# Reading an Alanine-and-Lysine Helix Face: A Worked Binder Tutorial

How does a small protein hold on to a surface made largely of alanine and lysine? The target is the DUF305 domain-containing protein from Comamonadaceae, and the site lies on its helices. Alanines offer shallow, greasy ground with little to grip. Lysines scatter positive charge around them, while a few glutamates, a glutamine and a tryptophan add polar or aromatic character. A binder must cover the greasy parts and answer the charges without burying polar groups badly.

Every structure and binding effect described here is a computed prediction, not a laboratory result.

Target sequence: MSTPTCTASNAAYAQANAKMHQDMAVPLTGDADVDFLAGMIPHHQGAVDMAEVVLKYGKDPKVKKLAQDIVAAQKKEIAIMQAWLAEKKASK

Starting binder sequence: SADDRATLEELLETYKRVKGRMSDEDERKFLENMMYVFKVAAKKADPEDRPFLKRLLRQLKDAMPPPDPGAEAYREAEEALRELD

Backbone model:
Amino acid sequence: MSTPTCTASNAAYAQANAKMHQDMAVPLTGDADVDFLAGMIPHHQGAVDMAEVVLKYGKDPKVKKLAQDIVAAQKKEIAIMQAWLAEKKASK
Amino acid sequence: SADDRATLEELLETYKRVKGRMSDEDERKFLENMMYVFKVAAKKADPEDRPFLKRLLRQLKDAMPPPDPGAEAYREAEEALRELD
């Protein structure tokens, strides 16, 4: 092993990626609107989780500023998608 | 802005319609993200939007179940209301 492959940020990125793919692997219902919402929510959460990794461990202020903007935008979209998905589930 | 106001209103009205019909975990996650959106809007609020945001935050606080030892969204709504005063 010529270089460490298991830094704290490496572990955090790997964990965020694994969780995203696990949570996106839900069974499809055949309702394209429901399936889009159910898959895009964990996809966006993965982006938020990765942005939070660079906010914690990163050093470049331009990258960290972009990560903050990603968190704000993606959490807004997650809230919207959660609202629509919840309403669809309640009506059925 | 007008788009932000419409988004906040839709989120709140949807919550009112679906509260009690979500799992506890789904409701917690929804409230966490909704409060984040409200907090960002409160920090950026023009003076003309402050009465609107305050009204919506009060409606959200009133719609949530009584606080328990983990009701972070309820405490966040109270904090956001103080910031708008």

The binder is an 85-residue helical minibinder. Its helices 1 and 2 supply most of the contacts. Each design below is compared with the parent sequence, meaning the best design so far.

## 1. Asp4Tyr/Thr7Leu/Thr14Leu

Q: All three mutations sit on binder helix 1. Asp4 forms a salt bridge with target Lys76, Thr7 rests against Lys76 and Ile80, and Thr14 covers Ala83. What happens when all three become larger and more hydrophobic?

A: Predicted affinity falls sharply, and the parent sequence stays. The model gives no reliable placement for this design, so its new contacts cannot be read. Losing the negative charge opposite Lys76 may contribute, but the three effects cannot be separated.

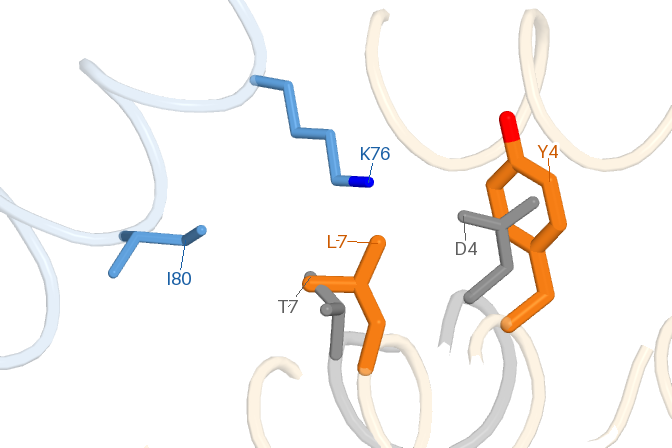
Close-up of Asp4Tyr and Thr7Leu laid onto the earlier pose, with old side chains gray, new ones orange, and target Lys76 and Ile80 blue. Throughout, dashed lines are the polar contacts of just the one model drawn; the discussion ignores those that don't recur across predictions.

## 2. Tyr36Glu

Q: Tyr36, on binder helix 2, lies against target Val71, Ala72 and Lys75. What does a negative charge do here?

A: This design comes out behind in the prediction and is not kept. Glu36 gains a salt bridge with Lys75 but gives up Val71 and Ala72. Perhaps the lost aromatic contact costs more than the new charge pairing returns in this parent.

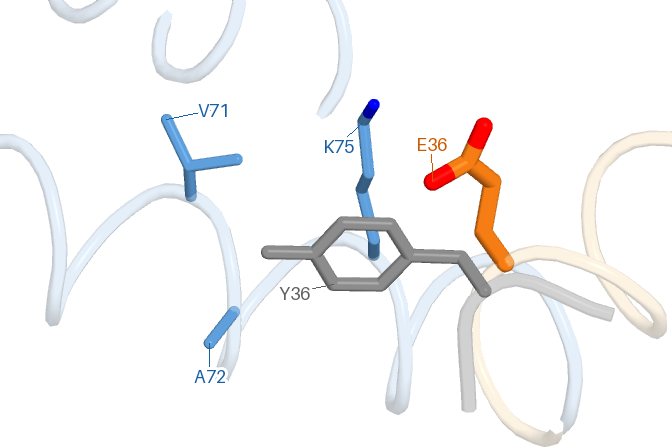
Close-up of Tyr36Glu near target Val71, Ala72 and Lys75.

## 3. Asn33Ser

Q: Asn33, on binder helix 2, touches target Ala79 and hydrogen-bonds to Gln82. Can a smaller polar residue do the same work?

A: The mutation is predicted to strengthen binding, and Ser33 joins the parent sequence. It keeps both the Ala79 contact and the Gln82 hydrogen bond. A likely reason is that serine is compact enough for the alanine surface yet still polar.

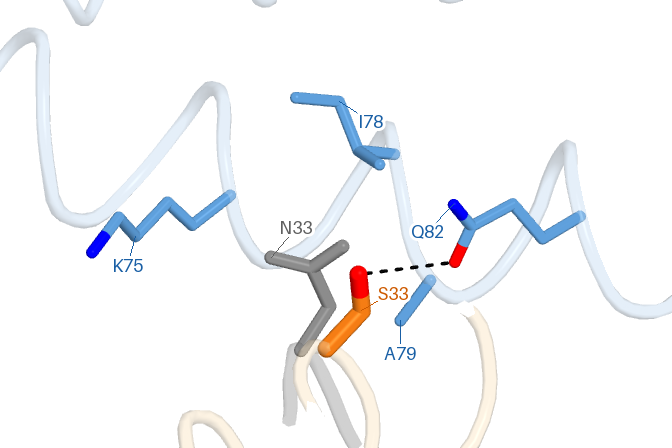
Close-up of Asn33Ser near target Lys75, Ile78, Ala79 and Gln82.

## 4. Thr7Leu/Gln59Arg/Ala77Ile

Q: Thr7 again covers target Lys76 and Ile80. Gln59 on helix 3 and Ala77 on helix 4 have no steady target contact. How does this combination fare?

A: It is predicted to weaken binding, so the parent sequence is unchanged. Leu7 touches the same two target residues, and positions 59 and 77 remain away from the target. The contacts do not explain the loss or show which mutation causes it.

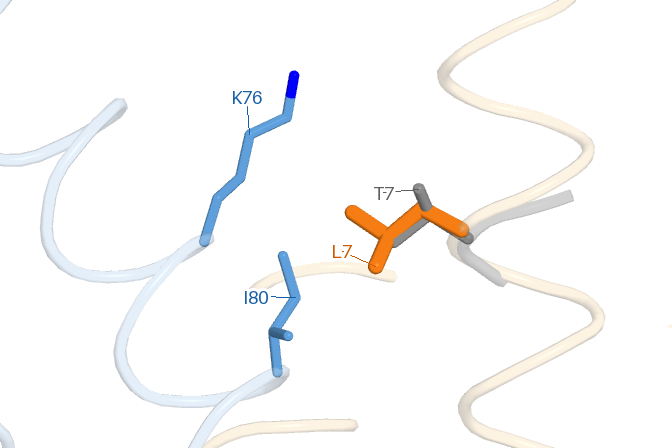
Close-up of Thr7Leu near target Lys76 and Ile80.

## 5. Thr7Ile/Thr14Ile/Tyr36Asp

Q: Thr7 meets target Lys76 and Ile80, Thr14 meets Ala83, and Tyr36 now meets Ala72 and Lys75. What follows from two branched hydrophobic residues plus a short acid?

A: Predicted affinity is about level, and none of the three is carried forward. Ile7 keeps its contacts, Ile14 adds Glu87, and Asp36 keeps only Lys75. Elsewhere, Ser33 loses its hydrogen bond to Gln82. Gains and losses may offset each other, though the combination cannot show how.

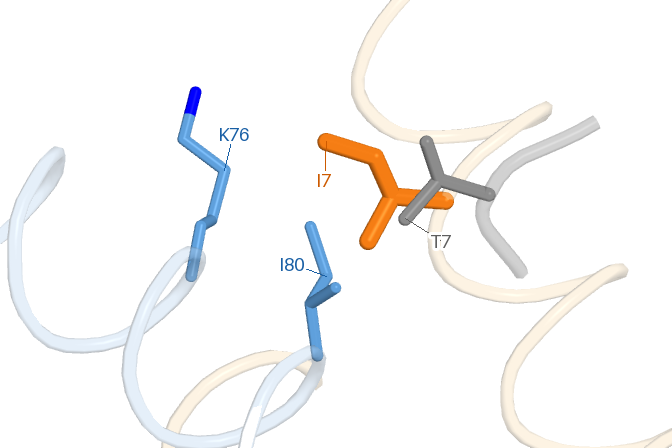
Close-up of Thr7Ile near target Lys76 and Ile80.

## 6. Tyr36Arg

Q: Tyr36 covers target Ala72 and Lys75. What if a positive charge takes its place?

A: The mutation is predicted to diminish binding severely, and Tyr36 stays. Arg36 makes only marginal contact with Gln45 and Lys75, and Ser33 loses its hydrogen bond to Gln82. Repulsion between arginine and the nearby lysine is a plausible cause.

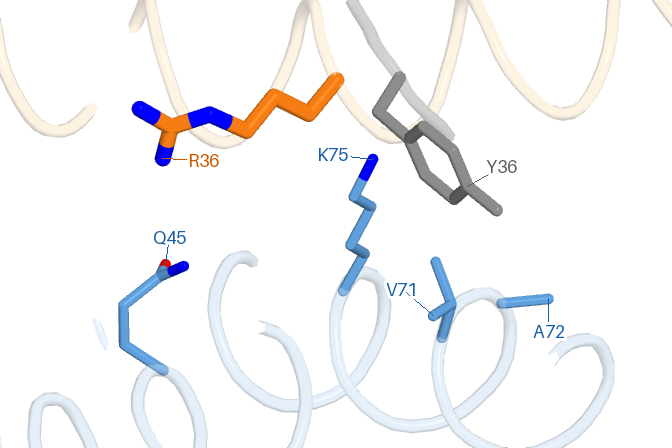
Close-up of Tyr36Arg near target Gln45, Val71, Ala72 and Lys75.

## 7. Glu10Arg

Q: Glu10, on binder helix 1, hydrogen-bonds to target Trp84. Does reversing its charge matter?

A: Predicted affinity drops a long way, so Glu10 is retained. Arg10 has no steady target contact. Thr14 picks up a hydrogen bond to Glu87, but that evidently does not compensate in the model. Loss of the Trp84 hydrogen bond is the likeliest visible reason.

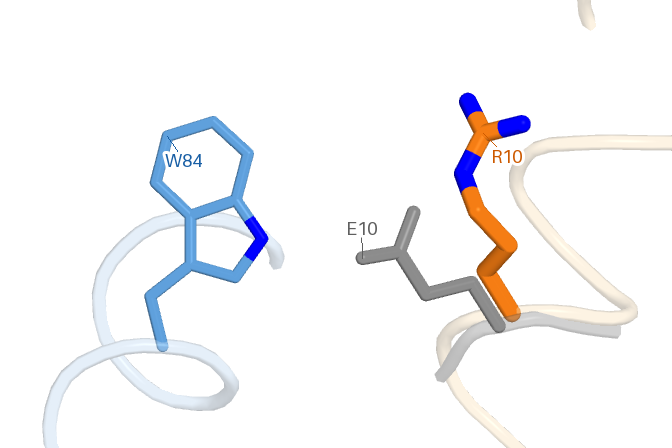
Close-up of Glu10Arg near target Trp84.

## 8. Leu11Glu/Arg17Ser/Arg21Leu

Q: Leu11 covers target Ala79 and Ile80, Arg17 forms a salt bridge with Glu87, and Arg21, in the loop after helix 1, lies against Ala90. What if all three change character?

A: This design finishes far behind in the prediction, and the parent sequence holds. Its pose is too uncertain for contacts to be assigned. Putting a charge on a greasy patch and removing a salt-bridge partner could both hurt, but their shares are unknown.

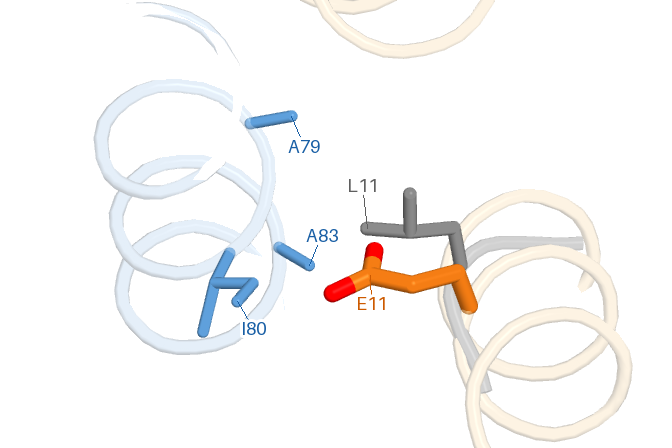
Close-up of Leu11Glu laid onto the earlier pose near target Ala79, Ile80 and Ala83.

## 9. Asp4Ser/Val18Leu/Phe30Ile/Val37Glu

Q: Asp4 pairs with target Lys76, Val18 covers Ala86 and Glu87, Phe30 covers Ala83, and Val37 touches Lys76. How do four simultaneous changes balance?

A: They are predicted to weaken binding greatly, and none is kept. Ser4 hardly reaches Lys76. Leu18 holds its contacts, Ile30 adds Gln82, and the Glu37 side chain hydrogen-bonds to the backbone of Lys76. The lost Asp4 salt bridge may matter, but no single mutation can be blamed.

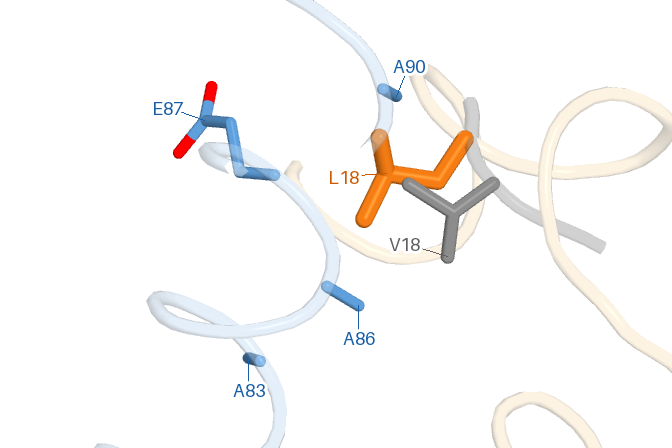
Close-up of Val18Leu near target Ala83, Ala86, Glu87 and Ala90.

## 10. Leu11Ile/Val18Tyr/Arg21Trp/Phe30Gln

Q: Leu11 meets target Ala79 and Ile80, Val18 meets Ala86 and Glu87, Arg21 meets Ala90, and Phe30 meets Ala83. Can two new aromatics and a polar residue serve this surface?

A: Predicted affinity falls steeply; the parent sequence remains. Ile11 and Trp21 keep their contacts, Tyr18 adds Ala90, and the Gln30 side chain hydrogen-bonds to the backbone of Ala79 and Ala83. Arg17, however, loses its salt bridge with Glu87. That loss may contribute, although the combination leaves the cause open.

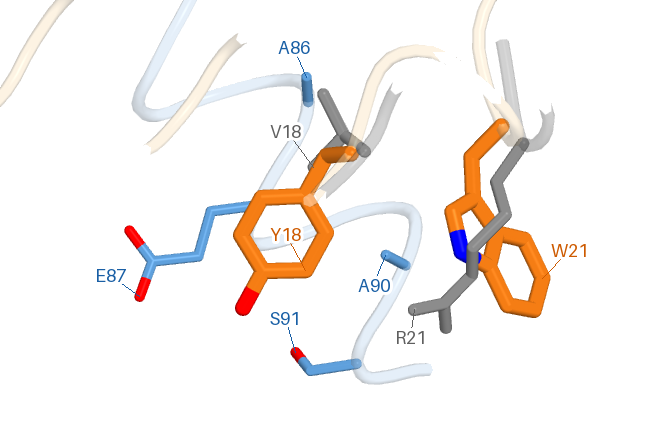
Close-up of Val18Tyr and Arg21Trp near target Ala86, Glu87, Ala90 and Ser91.

## 11. Asp4Gly/Thr7Val/Glu10Pro/Leu11Asn

Q: Asp4 pairs with target Lys76, Thr7 covers Lys76 and Ile80, Glu10 hydrogen-bonds to Trp84, and Leu11 covers Ala79 and Ile80. What if this stretch of helix 1 is rewritten?

A: The design is predicted to bind far more weakly, and nothing carries over. The model cannot place it reliably. Proline within a helix commonly disrupts it, which is one plausible contributor alongside the lost charges and the lost leucine.

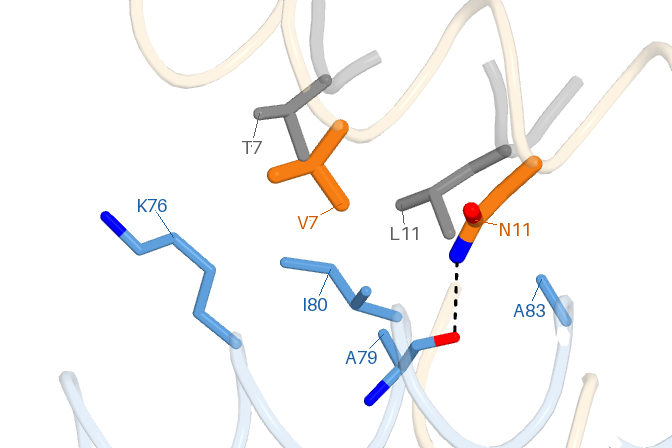
Close-up of Thr7Val and Leu11Asn near target Lys76, Ala79, Ile80 and Ala83.

## 12. Thr14Ile/Phe30Leu/Val40Ile

Q: Thr14 and Phe30 both cover target Ala83, while Val40, on helix 2, has no steady target contact. What do three aliphatic replacements do?

A: Together they are predicted to boost binding, and all three enter the parent sequence. Ile14 reaches Ala83 and Glu87, and Leu30 reaches Gln82 and Ala83; Ile40 still lacks steady contact. Aliphatic side chains may cover the alanine surface better, but the gain belongs to the set.

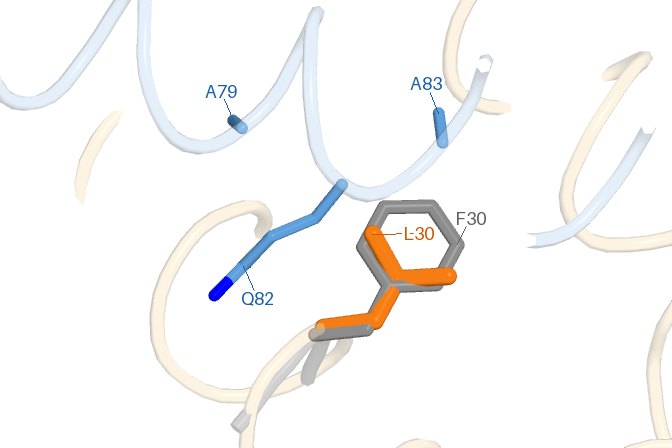
Close-up of Phe30Leu near target Ala79, Gln82 and Ala83.

## 13. Tyr36Asp

Q: Tyr36 still touches target Ala72 and Lys75. What does the short acid do alone in this updated parent sequence?

A: Binding is predicted to be essentially unchanged, so Tyr36 stays for now. Asp36 forms a salt bridge with Lys75, while Ile40 now touches Ala72 and Lys75. The new charge pairing and neighboring contacts may make up for the lost tyrosine.

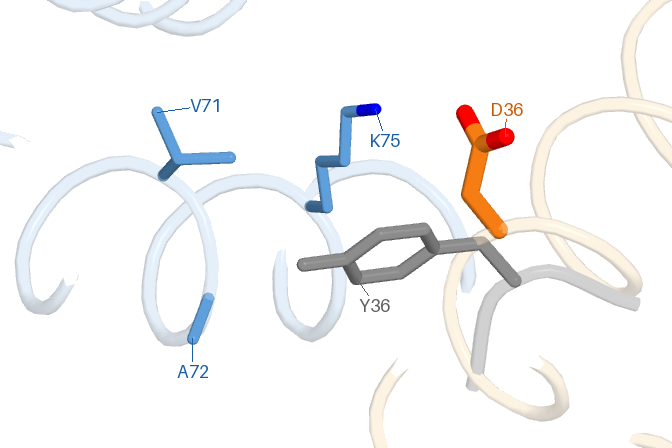
Close-up of Tyr36Asp near target Val71, Ala72 and Lys75.

## 14. Lys29Ala/Tyr36Asp/Asp68Gly/Glu76Arg

Q: Lys29 only grazes target Gln82, and Tyr36 covers Ala72 and Lys75. Asp68, in a loop, and Glu76, on helix 4, lack steady target contact. What does this set do?

A: It comes out ahead in the prediction, and all four mutations are carried forward. Asp36 pairs with Lys75, Ile40 gains Ala72, and Met22 gains Ala86, while Thr7 loses Lys76. Since Tyr36Asp alone is neutral in this same parent, the gain seems to need at least one companion; which one is unresolved.

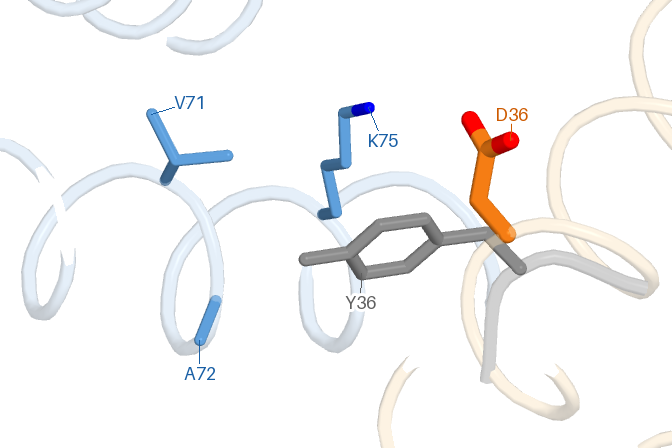
Close-up of Tyr36Asp, here within the four-mutation design, near target Val71, Ala72 and Lys75.

## 15. Pro67Glu

Q: Pro67 sits in a binder loop with no steady target contact. Does a charge there matter?

A: Predicted affinity barely moves, and Pro67 is retained. Glu67 also lacks steady target contact, which fits a position outside the interface.

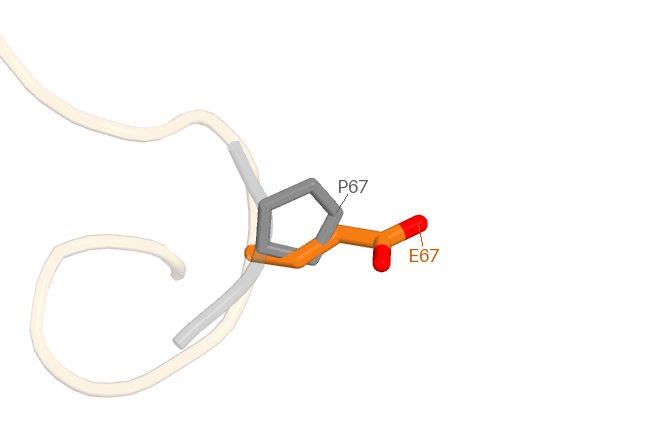
Close-up of Pro67Glu, with no target residue close enough to be drawn.

## 16. Ile14Leu/Arg21Trp/Ala29Gln/Lys44Trp

Q: Ile14 covers target Ala83 and Glu87, Arg21 covers Ala90, and Ala29 grazes Gln82. Lys44, on helix 2, sits near the like-charged Lys76. How does this mixture perform?

A: It is predicted to weaken binding, so the parent sequence stands. Leu14 trades Glu87 for Trp84, Trp21 and Gln29 keep their contacts, and Trp44 has no steady contact. Removing the Lys44–Lys76 charge clash does not rescue the set, and the contacts do not identify the culprit.

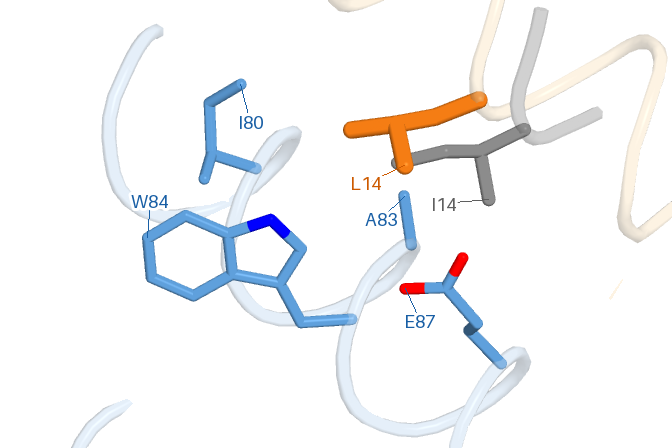
Close-up of Ile14Leu near target Ile80, Ala83, Trp84 and Glu87.

## 17. Glu78Asp

Q: Glu78, on binder helix 4, has no steady target contact. Does shortening this acid change anything?

A: The prediction shows no meaningful difference, and Glu78 stays. Asp78 keeps the same charge and is equally remote from the target, so little direct effect is expected.

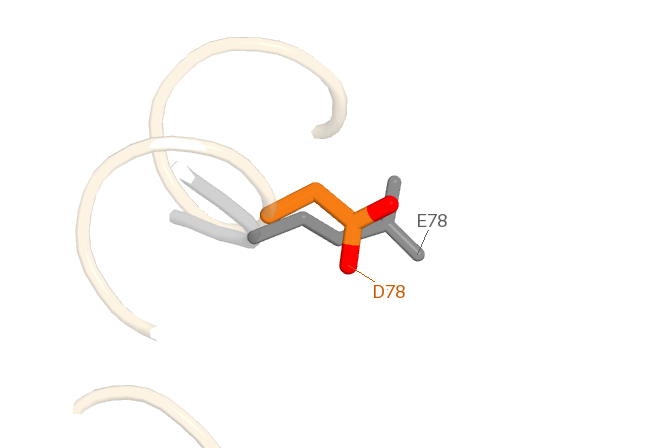
Close-up of Glu78Asp, with no target residue close enough to be drawn.

## 18. Ile14Thr

Q: Ile14 covers target Ala83 and Glu87. What if threonine returns at this one position?

A: Predicted affinity falls, and Ile14 is kept. Thr14 touches the same two residues, so the contact list alone does not explain the drop. Threonine's smaller hydrophobic surface is a reasonable inference.

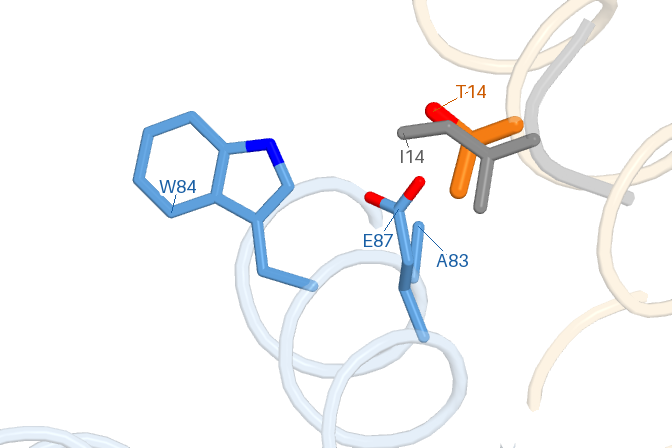
Close-up of Ile14Thr near target Ala83, Trp84 and Glu87.

## 19. Thr7Ile/Asp62Ala/Pro66Lys

Q: Thr7 now touches only target Ile80. Asp62, on helix 3, and Pro66, in a loop, have no steady target contact. What does this set change?

A: The design is predicted to bind about as well as its parent, and none of the mutations is adopted. Ile7 regains Lys76, while positions 62 and 66 stay off the target. The extra contact brings no clear predicted benefit here.

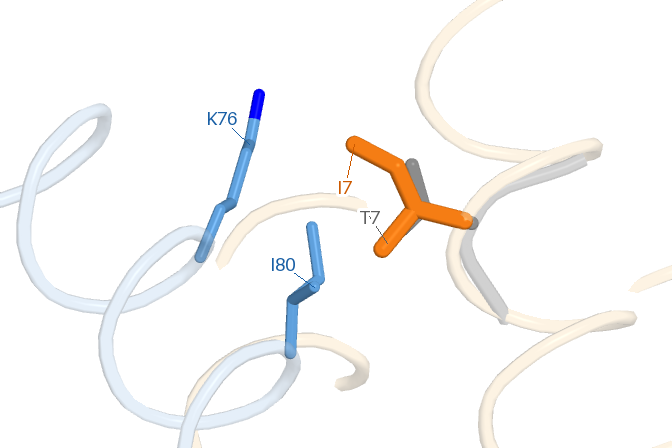
Close-up of Thr7Ile near target Lys76 and Ile80.

## The best design and what this target wants

The best design is the one from section 14, predicted to bind far better than the starting binder.

Final binder sequence: SADDRATLEELLEIYKRVKGRMSDEDERALLESMMDVFKIAAKKADPEDRPFLKRLLRQLKDAMPPPGPGAEAYRRAEEALRELD

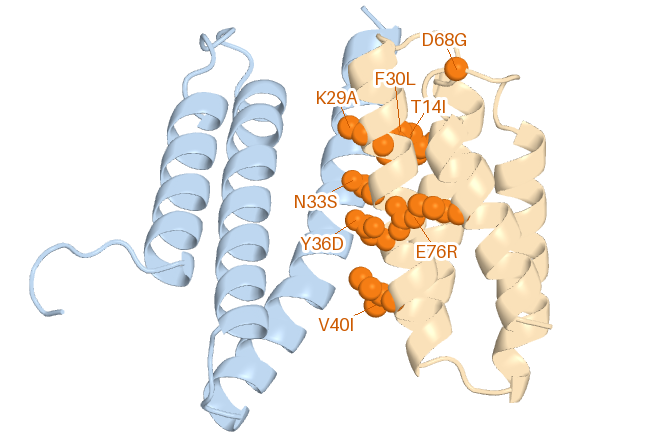
The whole final complex, with the target pale blue, the binder pale orange, and side chains that differ from the start shown as orange spheres.

The predictions favor aliphatic cover over the target's alanines, framed by well-placed charges. On helix 1, Ile14 has the clearest support: reverting it to threonine alone weakens predicted binding. Leu11 covers Ala79 and Ile80, and replacements there fare badly, though always in combinations. Leu30 belongs to a favorable set but is never isolated.

Polar partners matter too. Glu10 should stay acidic rather than become arginine. Asp4 and Arg17 pair with target Lys76 and Glu87; designs that replace them do poorly, always alongside other mutations. Ser33 suits the spot between Ala79 and Gln82, where a small polar residue is favored.

Position 36 faces target Lys75, so avoid arginine. Aspartate is acceptable and sits in the best design, but glutamate lowers the prediction in the original parent, so negative charge alone is no guarantee. At position 7, extra hydrophobic bulk shows no clear gain. Single changes at the remote positions 67 and 78 are neutral, so the predictions favor spending effort on the helix 1 and helix 2 face.